The target is an rRNA adenine N(6)-methyltransferase from Mesangiospermae, possibly a single domain of it.

Target sequence: MVNLINSLFQDEAALRLANASIQTPEYRPINVFVNFYSEPEYKFKVERANFFPQPTVDGGVIRFKIKDAGEYPPVSSNKSFFSMVNSAFNGKRKMLRKSLQHLYSSADIEAALTNIGLPPTARPSELMMDDFVRLHNYLGNV

Starting nanobody (VHH), numbered sequentially along the chain: QVQLVESGGGLVQPGRSLRLSCAASGYSIRRSRMAWYRQAPGKQRELVASINSDGYKYYADSVKGRFTISRDNGKNTVYLQMNSLKPEDTAVYYCNVGYYDYWGQGTQVTVSS

Structure prediction before any mutation:
Amino acid sequence: MVNLINSLFQDEAALRLANASIQTPEYRPINVFVNFYSEPEYKFKVERANFFPQPTVDGGVIRFKIKDAGEYPPVSSNKSFFSMVNSAFNGKRKMLRKSLQHLYSSADIEAALTNIGLPPTARPSELMMDDFVRLHNYLGNV
Amino acid sequence: QVQLVESGGGLVQPGRSLRLSCAASGYSIRRSRMAWYRQAPGKQRELVASINSDGYKYYADSVKGRFTISRDNGKNTVYLQMNSLKPEDTAVYYCNVGYYDYWGQGTQVTVSS
């Protein structure tokens, strides 16, 4: 069974949520979490004139294709995974080997990054959702 | 069953070019980070280049400006264009899909005058 949810946001927020690319300022933990649970797709803009009362900005429609629970990427703990991702991005301007030091040694982080095809100096903006899953699982020795 | 088959290696003179290919079967590379590694005799395997599903590329400093990684999701294949080859590039080259820890058999690249 495929679960689809259409949601209306302010257009700029919809674009950031659905389309934020890695290596951009718009890329945030929410993009990782949304891609973990779903496949987001920006569908169309809704002109502000179509609303009553008329808002100050246009709307944007996102379709989320919700994954079944068996289709979520395999992580040992969702709580551990999301905590690691949040820690990574809270280390603003820091390499992952620095921002995750409270969880793992810098040497272990560097080795994990290299093993999953990323530079040992990688920053969180360089990782897609699948990269974070691989990093988490390597560090947990699964 | 996932298989990765590297090809395009060979013996070439310094300054020449080679293009390596990595053909995947049993697994779609469309959403995966793909990477090239190399291992010279007596040395540890090192990351050479990687490319994510959006096409964003990484290169080791030793190959920047000389090597180009690319992907063709329609052919389920990843490429490494190696220009201006140096003797230091001599190694067995492997492609990898890191999540499943699958490696190809490797292809030998030898750069010698």
């Amino acid at each position: 069974m495929v679960n689809l949810i259409n949601s209306l946001f302010q257009d700029e927020a919809a674009l950031r949520l659905a389309n934020a690319s890695i290596q951009t300022p718009e890329y945030r933990p929410i993009n990782v979490f949304v891609n973990f649970y779903s496949e987001p797709e920006y569908k169309f803009k809704v002109e502000r004139a179509n609303f009553f009362p008329q808002p100050t900005v246009d709307g944007g429609v996102i379709r989320f294709k919700i994954k079944d629970a068996g289709e979520y990427p395999p992580v040992s703990s969702n709580k551990s995974f999301f905590s690691m991702v949040n820690s990574a991005f809270n280390g603003k301007r820091k390499m992952l080997r620095k921002s995750l030091q409270h969880l793992y040694s810098s040497a272990d982080i560097e080795a994990a990054l290299t093993n999953i095809g990323l530079p040992p100096t990688a920053r969180p903006s360089e990782l897609m959702m699948d990269d974070f899953v691989r990093l988490h699982n390597y560090l947990g020795n699964v | 069953q996932v298989q990765l088959v590297e090809s395009g290696g060979g013996l070439v003179q310094p300054g020449r070019s080679l293009r390596l290919s990595c053909a995947a079967s049993g697994y779609s590379i469309r959403r995966s980070r793909m990477a090239w590694y190399r291992q010279a005799p007596g040395k540890q395997r090192e990351l050479v280049a990687s490319i994510n599903s959006d096409g964003y590329k990484y290169y080791a400093d030793s190959v920047k400006g000389r090597f180009t990684i690319s992907r063709d999701n329609g052919k389920n294949t990843v490429y490494l264009q190696m220009n201006s080859l140096k003797p230091e590039d001599t190694a067995v080259y492997y492609c990898n899909v890191g999540y499943y820890d699958y490696w190809g058999q490797g292809t030998q690249v030898t750069v010698s005058s």

However plausible they seem, all structures and binding effects described here are computed, not measured.

## Design 1: R31G and D54I

R31G removes a positive side chain from the binder's CDR1, and D54I makes an acidic CDR2 position hydrophobic. The starting nanobody has no reliable docked position, so neither old residue has known contacts. The calculation disfavors the pair. The variant's placement is also uncertain, and the two effects cannot be separated.

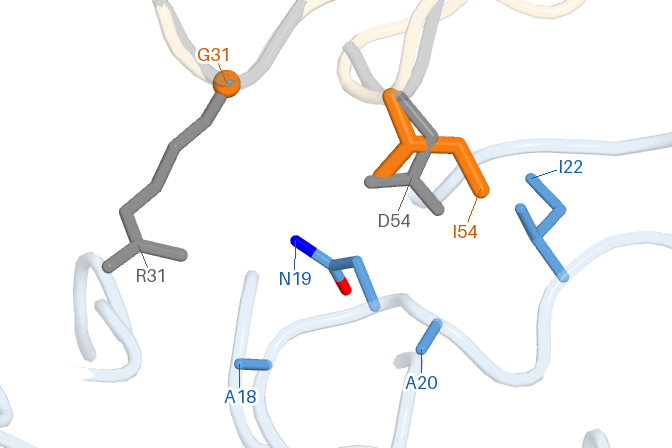
R31G and D54I near target A18, N19, A20 and I22, with the old binder laid onto the new pose (old side chains gray, new ones orange, target residues blue). Throughout, dashed lines are the polar contacts of just the one model drawn; the description keeps to bonds found in a majority of the models.

## Design 2: S50T

S50T adds a methyl group to a CDR2 serine whose partners are still undefined. Predicted affinity decreases. With neither complex modelled reliably, no contact explains the drop.

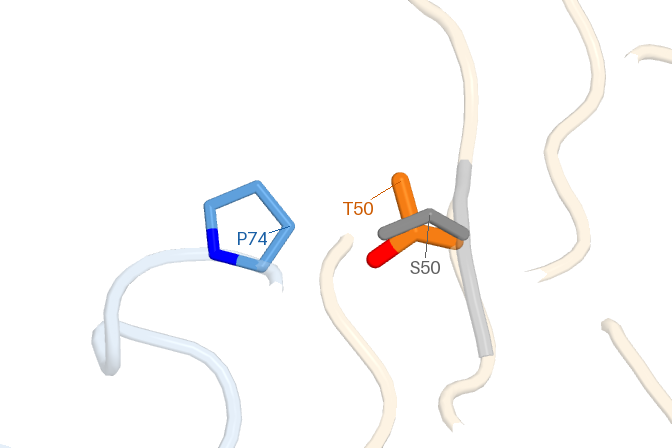
S50T near target P74, with the old binder laid onto the new pose.

## Design 3: Y99I

In CDR3, Y99I exchanges an aromatic ring, also without assigned contacts, for a branched aliphatic group. The design underperforms in silico. Its binding mode remains unresolved, and the starting sequence stays the parent.

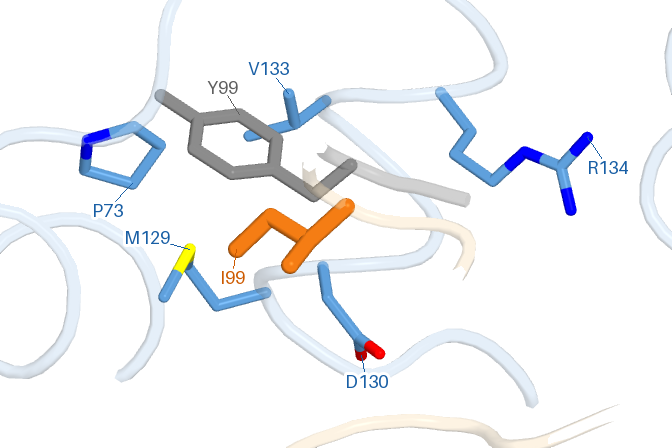
Y99I near target P73, D130, V133 and R134, with the old binder laid onto the new pose.

## Design 4: Y56F

Y56F removes the hydroxyl from a CDR2 tyrosine with no established partner. Predicted binding is much stronger. A well-defined complex now appears, in which F56 rests against target I22 and Q23. A purely nonpolar ring probably suits the isoleucine and the glutamine's methylenes, whereas a hydroxyl would be costly to bury without a hydrogen bond. This design becomes the parent.

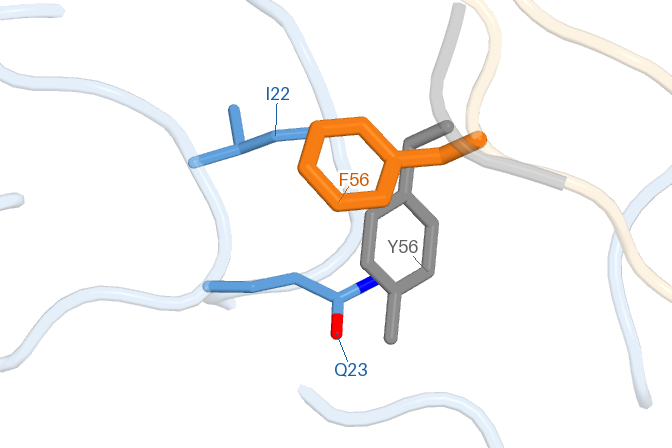
Y56F with target I22 and Q23.

## Design 5: S50V

In the new parent, binder S50 sits against target G117 and hydrogen-bonds to its backbone. S50V puts a nonpolar branch there. Predicted affinity falls sharply, and the complex loses its definition. Valine cannot make the side-chain hydrogen bond, and it may also be too wide for so close an approach to the target's main chain.

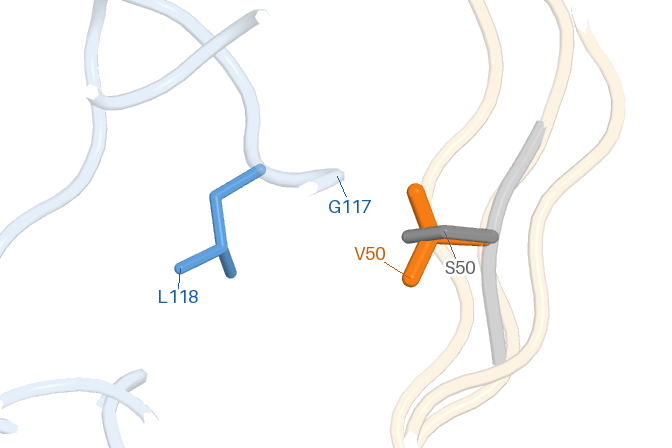
S50V near target G117 and L118, with the variant laid onto the parent's pose.

## Design 6: S50T

S50T returns, now on the parent carrying F56, where the serine bonds to the backbone of target G117. The calculation strongly disfavors it, and the nanobody cannot be placed reliably. Since threonine keeps a hydroxyl, that group alone is not enough. The branch it shares with valine likely crowds the site or misdirects the bond.

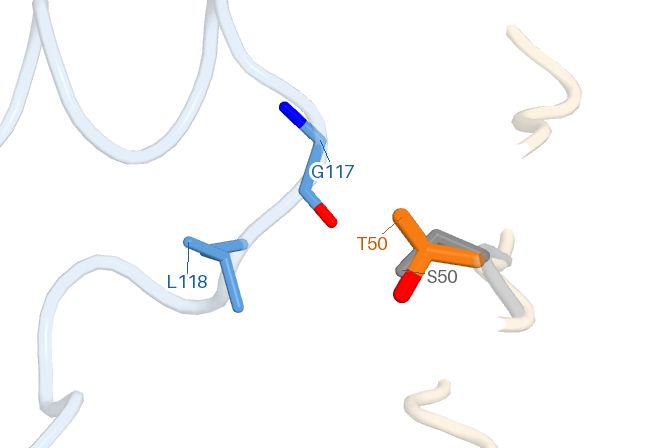
S50T near target G117 and L118, with the variant laid onto the parent's pose.

## Design 7: G98D

Binder G98, in CDR3, only grazes target R134. G98D gives it a short acidic side chain. Predicted binding is much weaker. No dependable complex emerges, despite the nearby positive charge. One possibility is that the carboxylate is pushed toward nonpolar target I116, losing water without gaining a good partner.

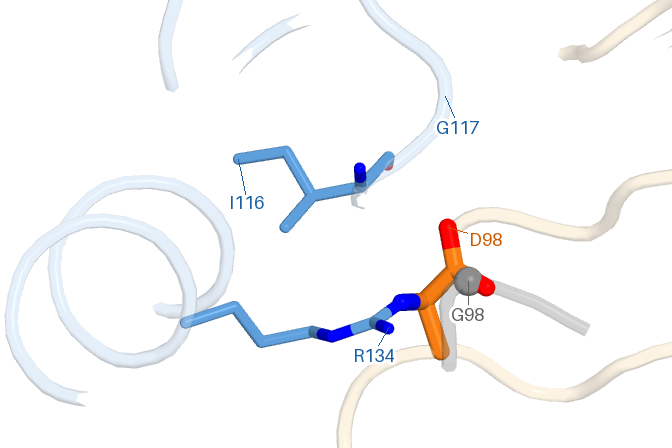
G98D with target I116, G117 and R134.

## Design 8: Y58G

The ring of binder Y58, in CDR2, lies against target P119, and Y58G removes it entirely. The design underperforms by a wide margin in silico and has no settled binding mode. Aromatic rings stack well on proline, so losing that surface is a likely cause, though glycine may also loosen the binder's strand.

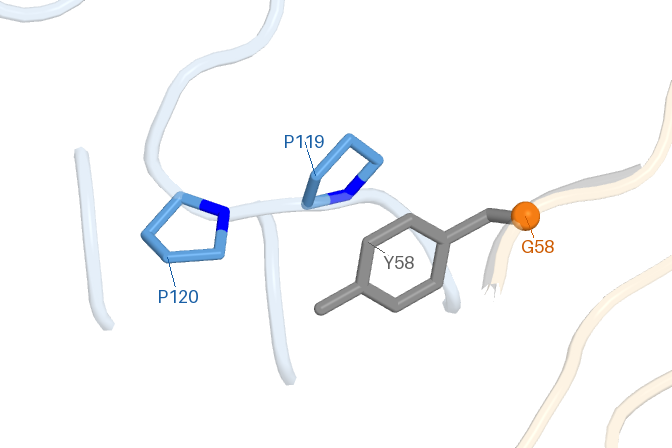
Y58G near target P119 and P120, with the variant laid onto the parent's pose.

## Design 9: R31K and D54L

R31K keeps the positive charge of a binder residue that brushes target D130. D54L replaces an aspartate in marginal contact with target M128. Predicted affinity increases. K31 forms a salt bridge with target E39, and L54 nestles against M128, where leucine is a more natural neighbor for methionine than a carboxylate is. Either change could account for the gain, and both pass into the new parent.

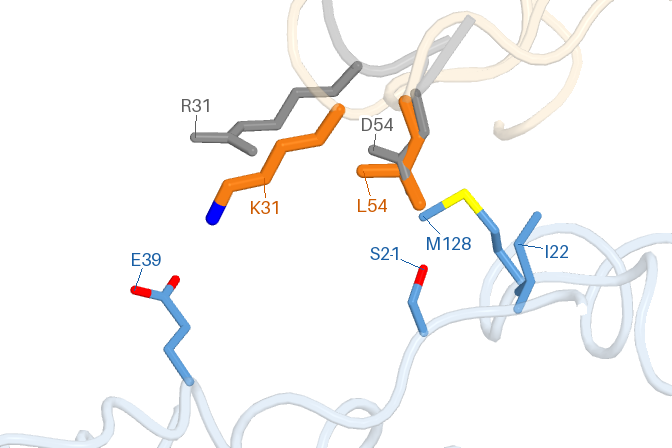
R31K and D54L with target S21, I22, E39 and M128.

## Design 10: G98P

In this parent, the backbone of binder G98 hydrogen-bonds to target R134. G98P trades the most flexible residue for the most constrained. The replacement is favored by the calculation. P98 keeps the backbone bond and adds contact with target I116, while binder Y99 gains contact with target V133. The ring probably both covers nonpolar surface and holds CDR3 in a useful shape. P98 is carried forward.

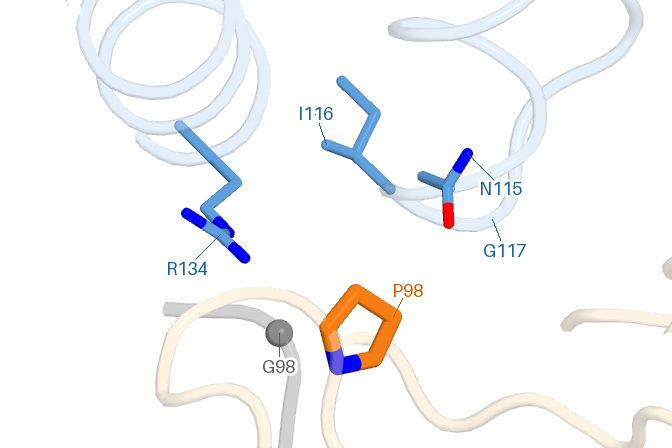
G98P with target N115, I116, G117 and R134.

## Design 11: Y58I and P98R

Y58I replaces the binder ring lying on target P119. P98R puts a long positive side chain in place of the proline that meets target I116 and R134. Predicted binding weakens greatly, and the docking becomes uncertain. Lost stacking, a looser CDR3 or repulsion from R134 could each contribute, but this design cannot distinguish them.

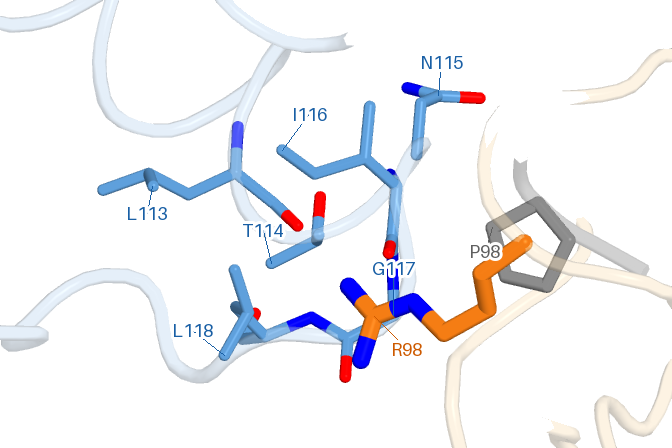
P98R near target T114, N115, I116 and G117, with the variant laid onto the parent's pose.

## Design 12: R33Y and Y58V

Binder R33, in CDR1, runs along target G117 and L118 and forms a salt bridge with D131. R33Y removes its charge, while Y58V shrinks the side chain on target P119. The pair is heavily disfavored by the calculation, leaving no trustworthy complex. Tyrosine cannot supply the ion pair and valine offers no flat face, so either replacement may be responsible.

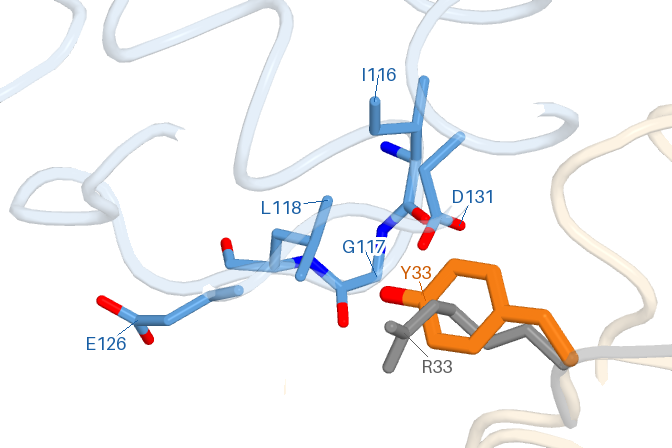
R33Y near target G117, L118, E126 and D131, with the variant laid onto the parent's pose.

## Design 13: R33E

R33E, made alone, reverses the charge of the binder residue paired with target D131. Predicted affinity decreases steeply, and the binding mode dissolves. Glutamate would face D131 with target E126 also nearby, so this acidic patch appears to call for a positive partner.

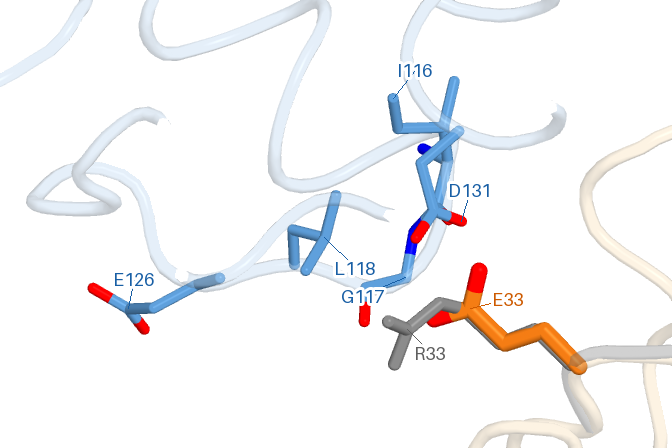
R33E near target G117, L118, E126 and D131, with the variant laid onto the parent's pose.

## Design 14: Y99A

Binder Y99 leans on target D130 and V133 along a helix. Y99A cuts it back to a methyl group. Predicted binding is weaker. The complex persists, but A99 makes only a glancing contact with target R134. The tyrosine seems to add useful coverage without being essential for docking.

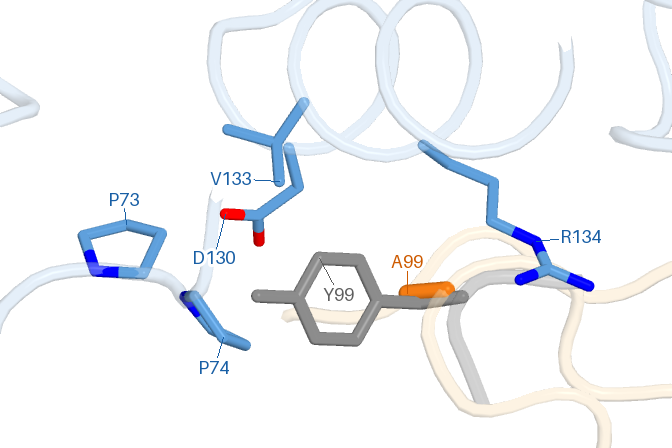
Y99A with target P73, P74, D130, V133 and R134.

## Design 15: Y99W

Y99W enlarges the binder ring that covers target D130 and V133. This design underperforms the parent in silico. W99 keeps those contacts and also reaches target R134, so the contacts do not explain the decline. Tyrosine's shape or hydroxyl may simply fit better.

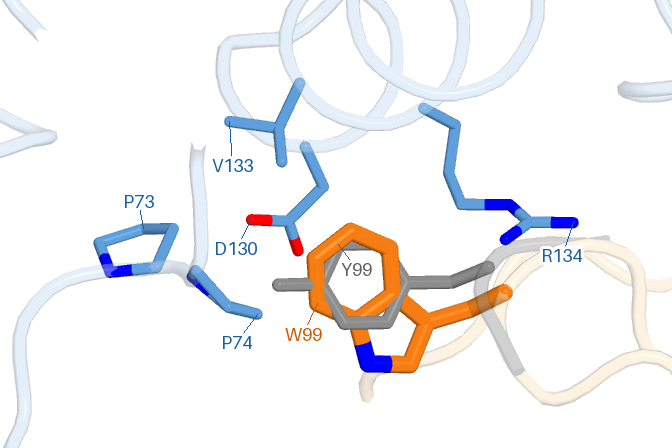
Y99W with target P73, P74, D130, V133 and R134.

## Design 16: S50H

S50H puts an imidazole ring where the binder's serine bonds to the backbone of target G117. The calculation disfavors it strongly and finds no convincing placement. Histidine can form hydrogen bonds but, like threonine and valine, is larger than serine. Together, these results suggest that space is tight here.

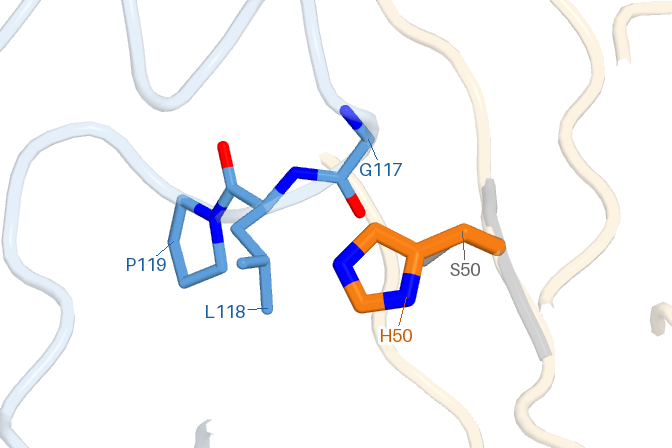
S50H near target G117, L118 and P119, with the variant laid onto the parent's pose.

## Design 17: Y58F

Y58F removes only the hydroxyl from the binder ring on target P119. Predicted affinity is essentially unchanged. F58 meets the proline as tyrosine does, which, alongside the glycine result, suggests that the ring supplies the useful interaction. The parent keeps Y58.

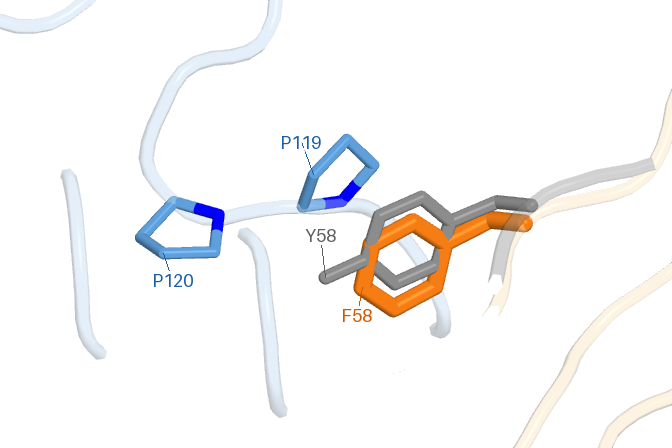
Y58F with target P119 and P120.

## Design 18: P98N

Binder P98 contacts target I116 and bonds through its backbone to R134. P98N substitutes a more flexible, polar residue. Predicted affinity decreases. N98 lies against R134 and hydrogen-bonds to it, but the I116 contact disappears, as does that between binder Y99 and target V133. Polar contact with the arginine apparently does not make up for proline's nonpolar fit and rigidity.

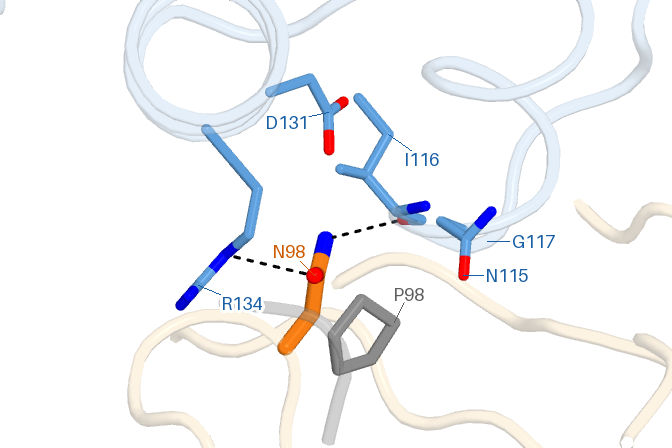
P98N with target N115, I116, G117, D131 and R134.

## The resulting nanobody

The best sequence is design 10, which carries R31K, D54L, Y56F and G98P. Its predicted binding is much stronger than that of the start, and its modelled interface is well defined.

Final sequence: QVQLVESGGGLVQPGRSLRLSCAASGYSIRKSRMAWYRQAPGKQRELVASINSLGFKYYADSVKGRFTISRDNGKNTVYLQMNSLKPEDTAVYYCNVPYYDYWGQGTQVTVSS

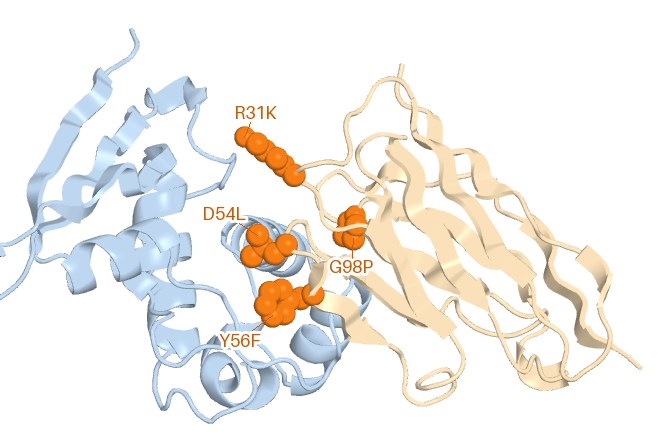
The final complex, with the target pale blue, the binder pale orange and side chains that differ from the start as orange spheres.

## What the target favors

The predictions favor a binder that fits closely around target residues T114 to P119. Binder position 50 needs a small, unbranched hydrogen-bonding side chain, serine, against the G117 backbone. Position 33 favors arginine, which spans G117 and L118 and pairs with D131. Position 58 needs an aromatic ring on P119, either tyrosine or phenylalanine. Two untested framework residues also contribute: binder Y37 bonds to the backbone of target T114, N115 and G117, and binder L47 rests on G117 and L118.

Around this center, the calculations favor F56 against target I22 and Q23, P98 against I116 with its backbone bonded to R134, and Y99 over D130 and V133. Binder N52 and L54 cover target M128. L54 and K31 are supported only as a pair, and the K31 salt bridge is not among the final model's contacts.

The predictions argue against extra bulk or branching at binder position 50, an acid at 33, a hydroxyl on the ring at 56, and removal of the ring at 58. They also disfavor aspartate or asparagine at 98, and either shrinking or enlarging the tyrosine at 99.